# Mutating a helical minibinder against ribonuclease VapC

The target is VapC, a bacterial ribonuclease from a family best known as the toxins of toxin–antitoxin systems. The site spans several helices and their adjoining loops, with a mix of nonpolar and charged side chains.

Target sequence: MNRLILLDTGPLVALLNGRDKYHEWAKLQWAQVAPPFLTCESVLSEACFLLRAVRGGSAAVMELLARRVVEAAFHLEDHIEPVARLLRKYADVPMSPADGCLVRMAELSAESTILTLDRDFRLYRKSGRHIVPAIMPQES

Starting minibinder, 63 residues: MTPIEREGARLFELRAEAFFAAIDVDRRHMQDPGNPAIAREIDEAFGHYFAVGREEQRVAALQ

Modelled complex:
Amino acid sequence: MNRLILLDTGPLVALLNGRDKYHEWAKLQWAQVAPPFLTCESVLSEACFLLRAVRGGSAAVMELLARRVVEAAFHLEDHIEPVARLLRKYADVPMSPADGCLVRMAELSAESTILTLDRDFRLYRKSGRHIVPAIMPQES
Amino acid sequence: MTPIEREGARLFELRAEAFFAAIDVDRRHMQDPGNPAIAREIDEAFGHYFAVGREEQRVAALQ
């Protein structure tokens, strides 16, 4: 069964930065699902910024896009009001624009799961009141 | 386990190994970006990863 993965910033950074605490965990999660991993431009911009201290980090992100491992599959201009509503609803968490876009992508794809390091996804709901399916690390 | 289920499990493991290899090559390229041997390795590694993935999907459909 092909599961649709919506990719958050954390696991992307963790995959490409070998010194990241979650590097090995991220490699295992990424290996379990066939490509492509779907994301949004907000996530890609965040990942490139966080990888600035890693030589070639932005180029490595772009290589995943060029090889079609990762796909930017969200046109924010078509979803301004739903995303703005999410950002207002979760302003106190707070929800980032990238998180808002990912939750909106989850609303559009019933069989999707978000791959993230951010426990705040346990707080978010899609389509008003439904749990957002998410894969994240567990601390022992 | 049926022969088809066994082949699916084998292909899953191969795709995972191919993914690790492709990411390792991508990360080595970050450290040595002008090296033409690494550019060839990237093409081969990602090509293999997708080929195994396609075969895995084909076998899964037989189930």

All structures and binding effects here are computed, and none is measured. Each design is made from the best one so far, called the template, and compared with it.

## F12W

Binder Phe12, in the first helix, rests against target Gln32. With F12W, the predicted affinity for the target falls. The variant has no reliable bound pose, so we can only guess that the double ring is too bulky here. The template keeps Phe12.

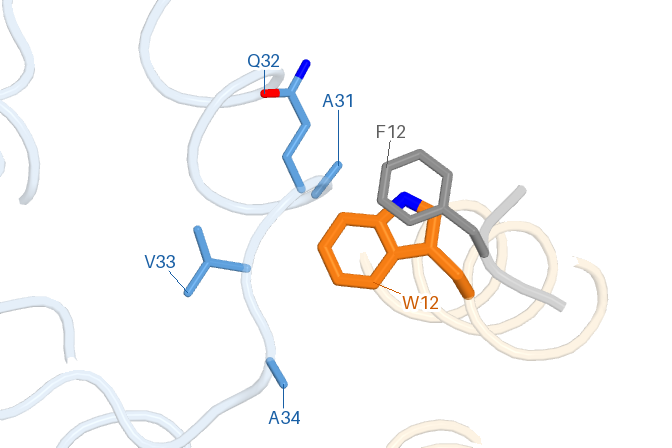
F12W, with the old side chain in gray, the new one in orange, and target Ala31, Gln32, Val33 and Ala34 in blue. Each close-up shows one of several predicted models, with close polar atoms joined by dashes; a bond that most other predictions lack is treated as absent in the text.

## F46H

In the second helix, binder Phe46 lies against target Leu64, Arg67 and Val69. On this prediction, F46H would make binding weaker. The new contacts are uncertain, but a smaller, polar ring is probably a poor partner for leucine and valine. Phe46 stays.

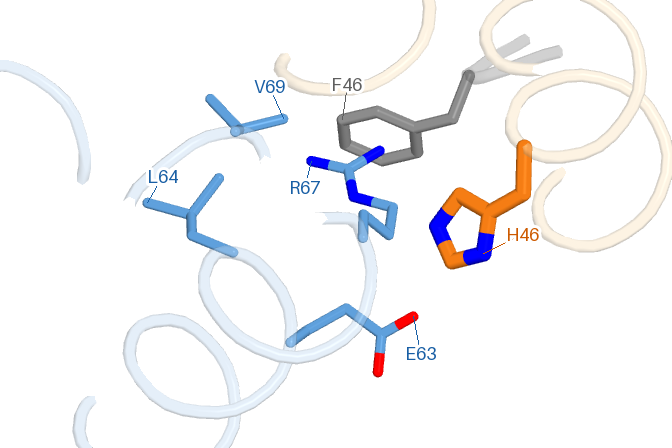
F46H beside target Glu63, Leu64, Arg67 and Val69.

## R15I

Binder Arg15, in the first helix, hydrogen-bonds to the backbone of target Ala31, Gln32 and Val33, where a helix gives way to a loop, and also touches Ala34. Carrying R15I, the binder is predicted to bind worse than the template. No dependable pose emerges, plausibly because an isoleucine side chain cannot donate hydrogen bonds. Arg15 is retained.

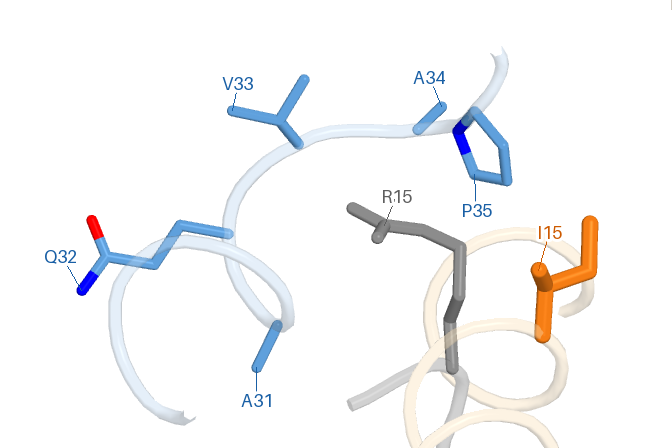
R15I with the target stretch from Ala31 to Pro35.

## F46M

This mutation replaces the binder ring that meets target Leu64, Arg67 and Val69 with a flexible chain. If the binder takes F46M, it is expected to bind less strongly. Its placement is unresolved. Since methionine is also nonpolar, the flat shape of Phe46 may matter as well as its hydrophobicity. The template is unchanged.

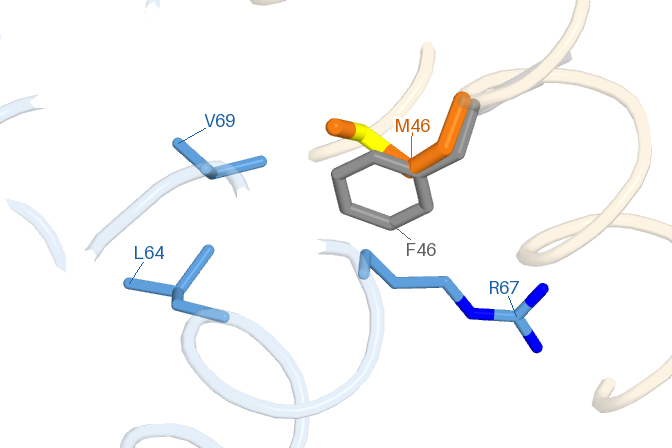
F46M laid onto the template's pose, near target Leu64, Arg67 and Val69.

## R15A

Alanine trims away the binder side chain that reaches the target backbone from Ala31 to Val33. Judged against the template, R15A gives diminished predicted binding. The modelled complex is too uncertain to read. A methyl group is unlikely to clash, which points to the missing arginine interactions as the cause. The mutation is dropped.

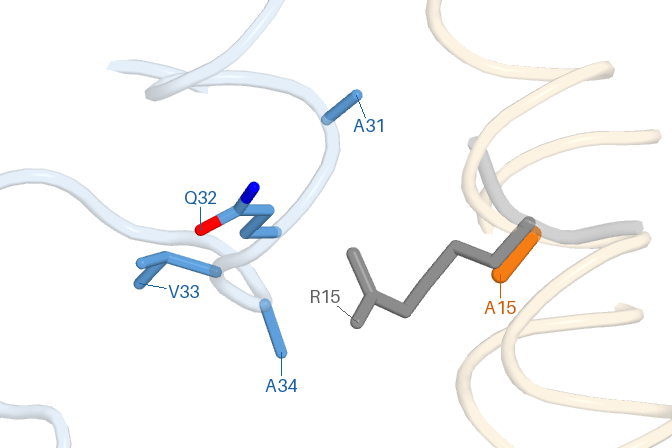
R15A alongside target Ala31, Gln32, Val33 and Ala34.

## F46T

Next is F46T, at the binder position facing target Leu64, Arg67 and Val69. Computed binding is diminished by it, and the variant cannot be placed with confidence. Threonine is short, partly polar and branched close to the backbone, so it likely covers the patch poorly and may suit the helix less well. Phe46 remains.

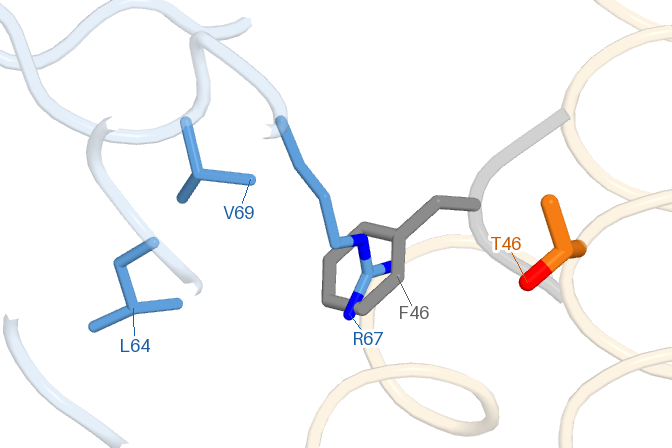
F46T facing target Leu64, Arg67 and Val69.

## R15M

Methionine offers an unbranched, uncharged chain where binder Arg15 touches target Ala34 and bonds to the nearby backbone. With R15M, modelled affinity falls. There is no trustworthy pose, but the result suggests that length cannot stand in for arginine's hydrogen-bonding guanidinium group. The template stands.

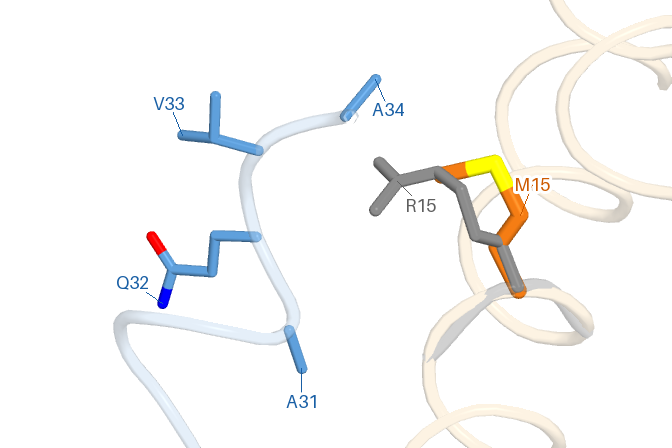
R15M laid onto the template's pose, with target Ala31 through Ala34.

## R15Y

Tyrosine brings a ring and a hydroxyl to the spot where binder Arg15 engages the backbone of target Ala31, Gln32 and Val33. By this prediction, R15Y would weaken binding. Its contacts cannot be assigned. A lone hydroxyl on a rigid ring probably cannot reproduce arginine's spread of donors or its charge, and Arg15 stays.

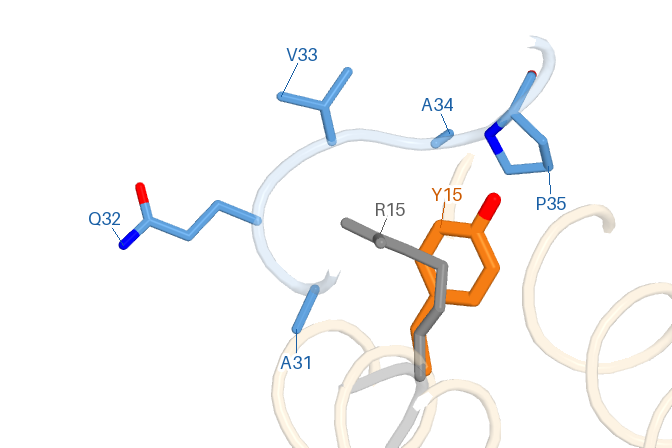
R15Y superimposed on the template's pose, with target Ala31 through Pro35.

## F19D

Binder Phe19, in the first helix, nestles against target Leu15, Trp30 and Ala31. Carrying F19D, the binder is expected to bind worse than the template. No clear pose results. Aspartate removes the ring's broad nonpolar surface, and burying a charge among these residues would probably be costly. Phe19 is kept.

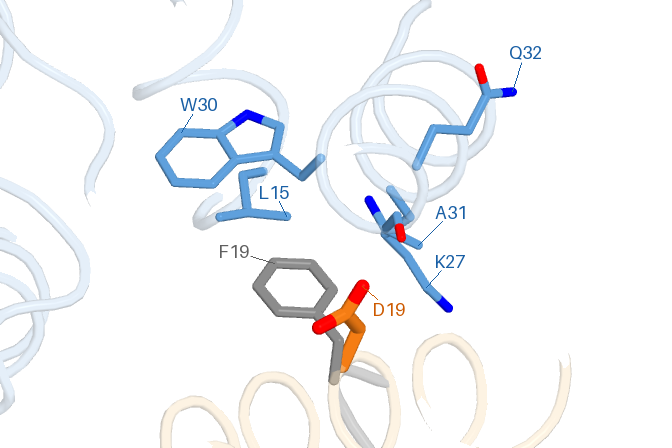
F19D laid onto the template's pose, among target Leu15, Lys27, Trp30, Ala31 and Gln32.

## R27H

Farther along the first helix, binder Arg27 leans on target His23. If the binder takes R27H, it is predicted to bind far more strongly.

His27 hydrogen-bonds to the backbone of target Leu15 and touches Leu16. The compact ring seems to hold a polar group at a distance that suits this backbone. Elsewhere, binder Ile42 gains contact with target Arg67, while binder Asp26 eases away from target Ala60 and Glu63, and binder Met30 loses target Gly56. This design becomes the template.

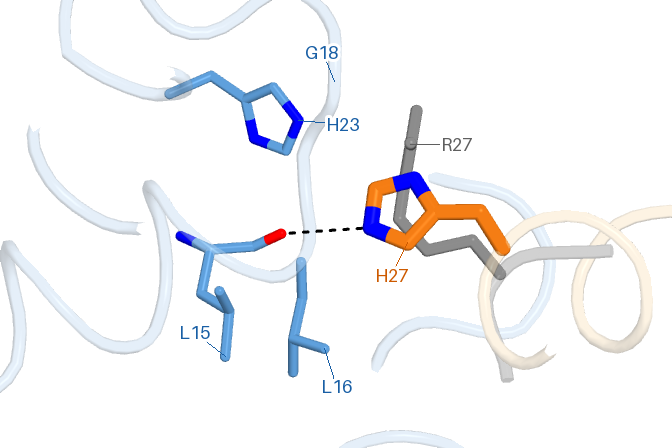
R27H near target Leu15, Leu16, Gly18 and His23.

## Q31W

Binder Gln31, at the end of the first helix, only grazes target Arg55 in the current template. Judged against that template, Q31W gives greatly diminished predicted binding. The variant has no reliable pose, and losing so faint a contact hardly explains the drop. There may simply be no room for tryptophan. Gln31 stays.

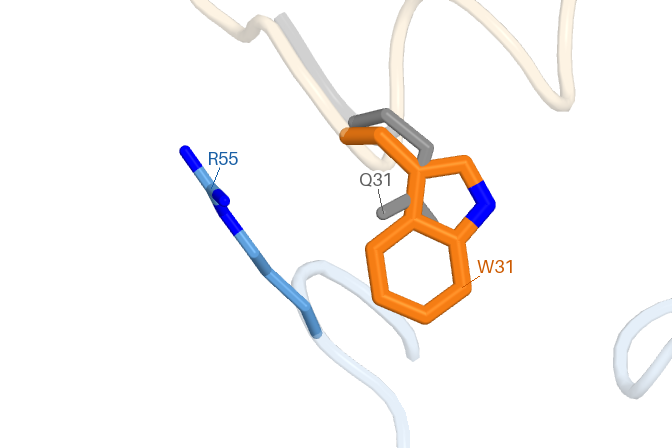
Q31W next to target Arg55.

## F20L

Now consider F20L, where the binder's first helix meets target Lys27 and Ala31. Predicted binding is greatly enhanced by it.

Leu20 keeps the same partners, but binder Ala16 now reaches target Ala31, and binder His27 adds target His23. A reasonable reading is that the smaller side chain lets the helix seat more snugly, so the benefit appears at neighboring positions. F20L joins R27H in the template.

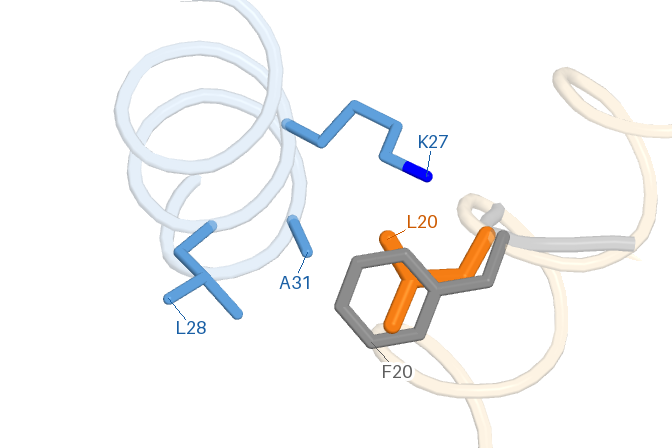
F20L against target Lys27, Leu28 and Ala31.

## F19M

Methionine replaces the binder ring that sits on target Leu15, Trp30 and Ala31. With F19M, computed affinity falls sharply. The binding geometry is uncertain, but hydrophobicity alone appears insufficient: a thin, flexible chain may not fill the space as a phenyl ring does. The template keeps Phe19.

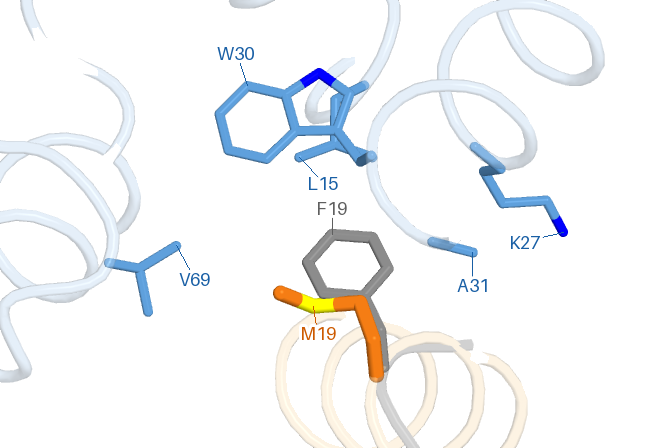
F19M among target Leu15, Lys27, Trp30, Ala31 and Val69.

## Y49F

Binder Tyr49, in the second helix, lies on target Pro35, and this mutation removes only its hydroxyl. On this prediction, Y49F would make binding weaker.

Phe49 still touches target Pro35, but binder His27 loses target His23 and binder Phe50 loses target Arg67. No hydrogen bond to the target is seen for the hydroxyl, so the local contacts do not explain the result. A small shift of the whole binder is possible. Tyr49 stays.

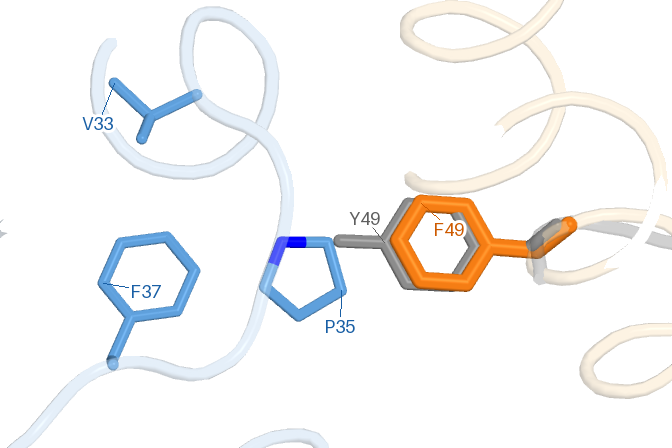
Y49F with target Val33, Pro35 and Phe37.

## I42L

Binder Ile42, in the second helix, just brushes target Arg67. Carrying I42L, the binder is predicted to bind better than the template. Leu42 makes fuller contact with that arginine. Moving the branch one carbon outward probably brings more nonpolar surface against its long side chain, and leucine generally suits helices better. I42L is carried forward.

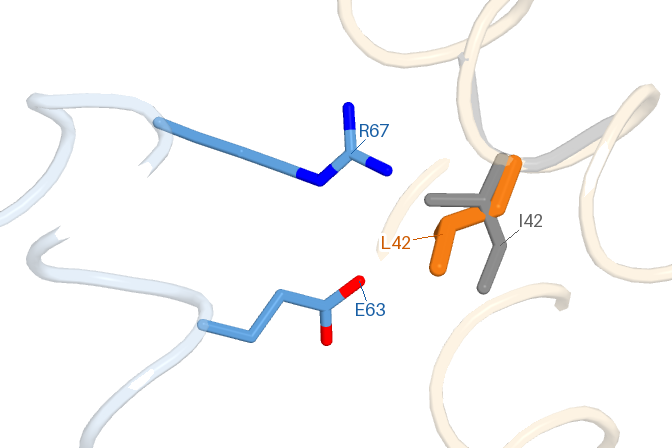
I42L beside target Glu63 and Arg67.

## F19H

Histidine puts a different aromatic ring where binder Phe19 contacts target Leu15, Trp30 and Ala31. Given F19H, the binder is expected to bind far less strongly. No convincing pose is found. Together with aspartate and methionine, this suggests that the position needs a side chain that is both flat and nonpolar. Phe19 remains.

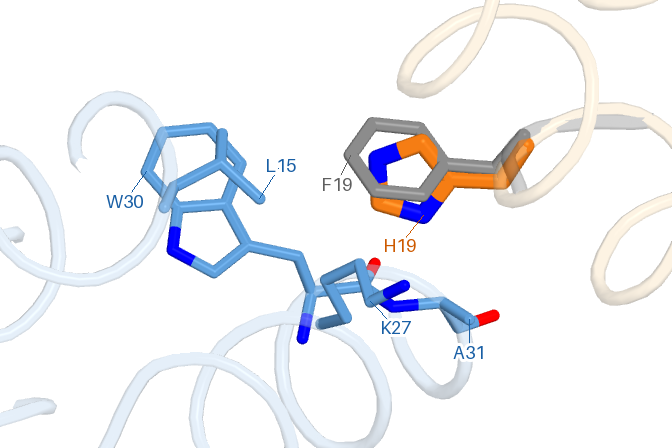
F19H laid onto the template's pose, with target Leu15, Lys27, Trp30 and Ala31.

## D26L

Binder Asp26, in the first helix, makes only glancing contact with target Leu16 and Ala60. Judged against the template, D26L confers improved predicted binding.

Leu26 settles against target Ala60, Glu63 and Leu64, and binder Leu42 now reaches Glu63 too. The likely gains are better nonpolar coverage of this target helix and removal of a negative charge near a glutamate, though this design cannot separate the two. D26L enters the template.

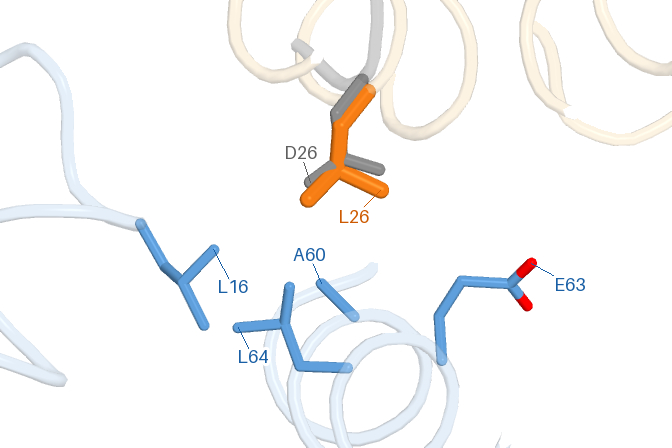
D26L near target Leu16, Ala60, Glu63 and Leu64.

## F12Y

Here F12Y adds a hydroxyl to the binder ring resting on target Gln32. Modelled binding is essentially unaffected by it. Tyr12 keeps the same contact, which suggests room for a hydroxyl even though tryptophan's wider ring is disfavored. The template retains Phe12.

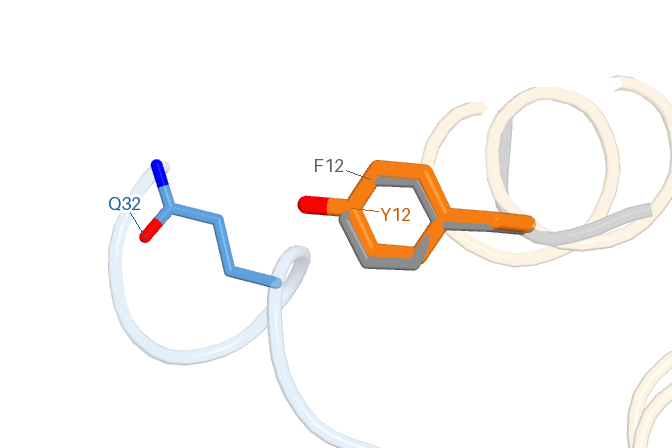
F12Y next to target Gln32.

## The design with F20L, D26L, R27H and I42L

The highest-ranked variant combines these four mutations. It has a confidently modelled interface and is predicted to bind far better than the starting design.

Final sequence: MTPIEREGARLFELRAEAFLAAIDVLHRHMQDPGNPAIARELDEAFGHYFAVGREEQRVAALQ

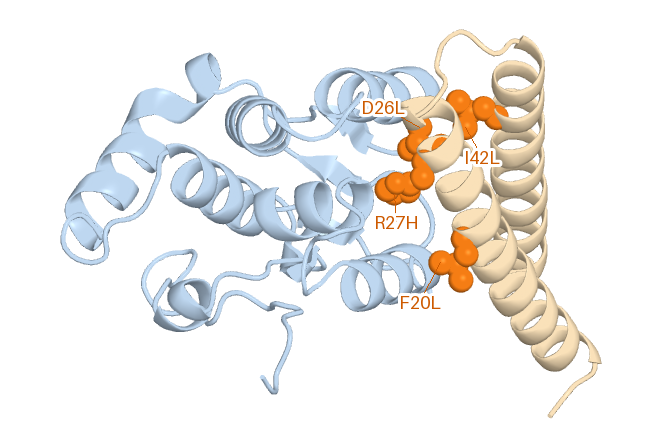
The whole final complex, with the target in pale blue, the binder in pale orange, and the side chains changed by F20L, D26L, R27H and I42L as orange spheres.

## What this target wants from a binder

The predictions favor a phenylalanine anchor on each binder helix: Phe19 against target Leu15, Trp30 and Ala31, and Phe46 against target Arg67 and Val69. They also favor side chains that hydrogen-bond to the target backbone. In the final model, binder Arg15 does this at target Ala31 and Val33, and binder His27 at target Leu15.

Around these, leucine is preferred to the starting residue at binder positions 20, 26 and 42. Tyrosine beats phenylalanine at binder position 49, while either serves at 12. Binder Ala16, Ile23, Met30 and Phe50 add packing, and binder Asp43 forms a salt bridge with target Arg67, but their importance is untested.

The predictions argue against trading away the binder's Arg15, swapping either anchor for a polar or flexible residue, or placing tryptophan at binder position 12 or 31. At this site, a nonpolar side chain appears to help when its shape fits, and extra bulk alone brings no predicted benefit.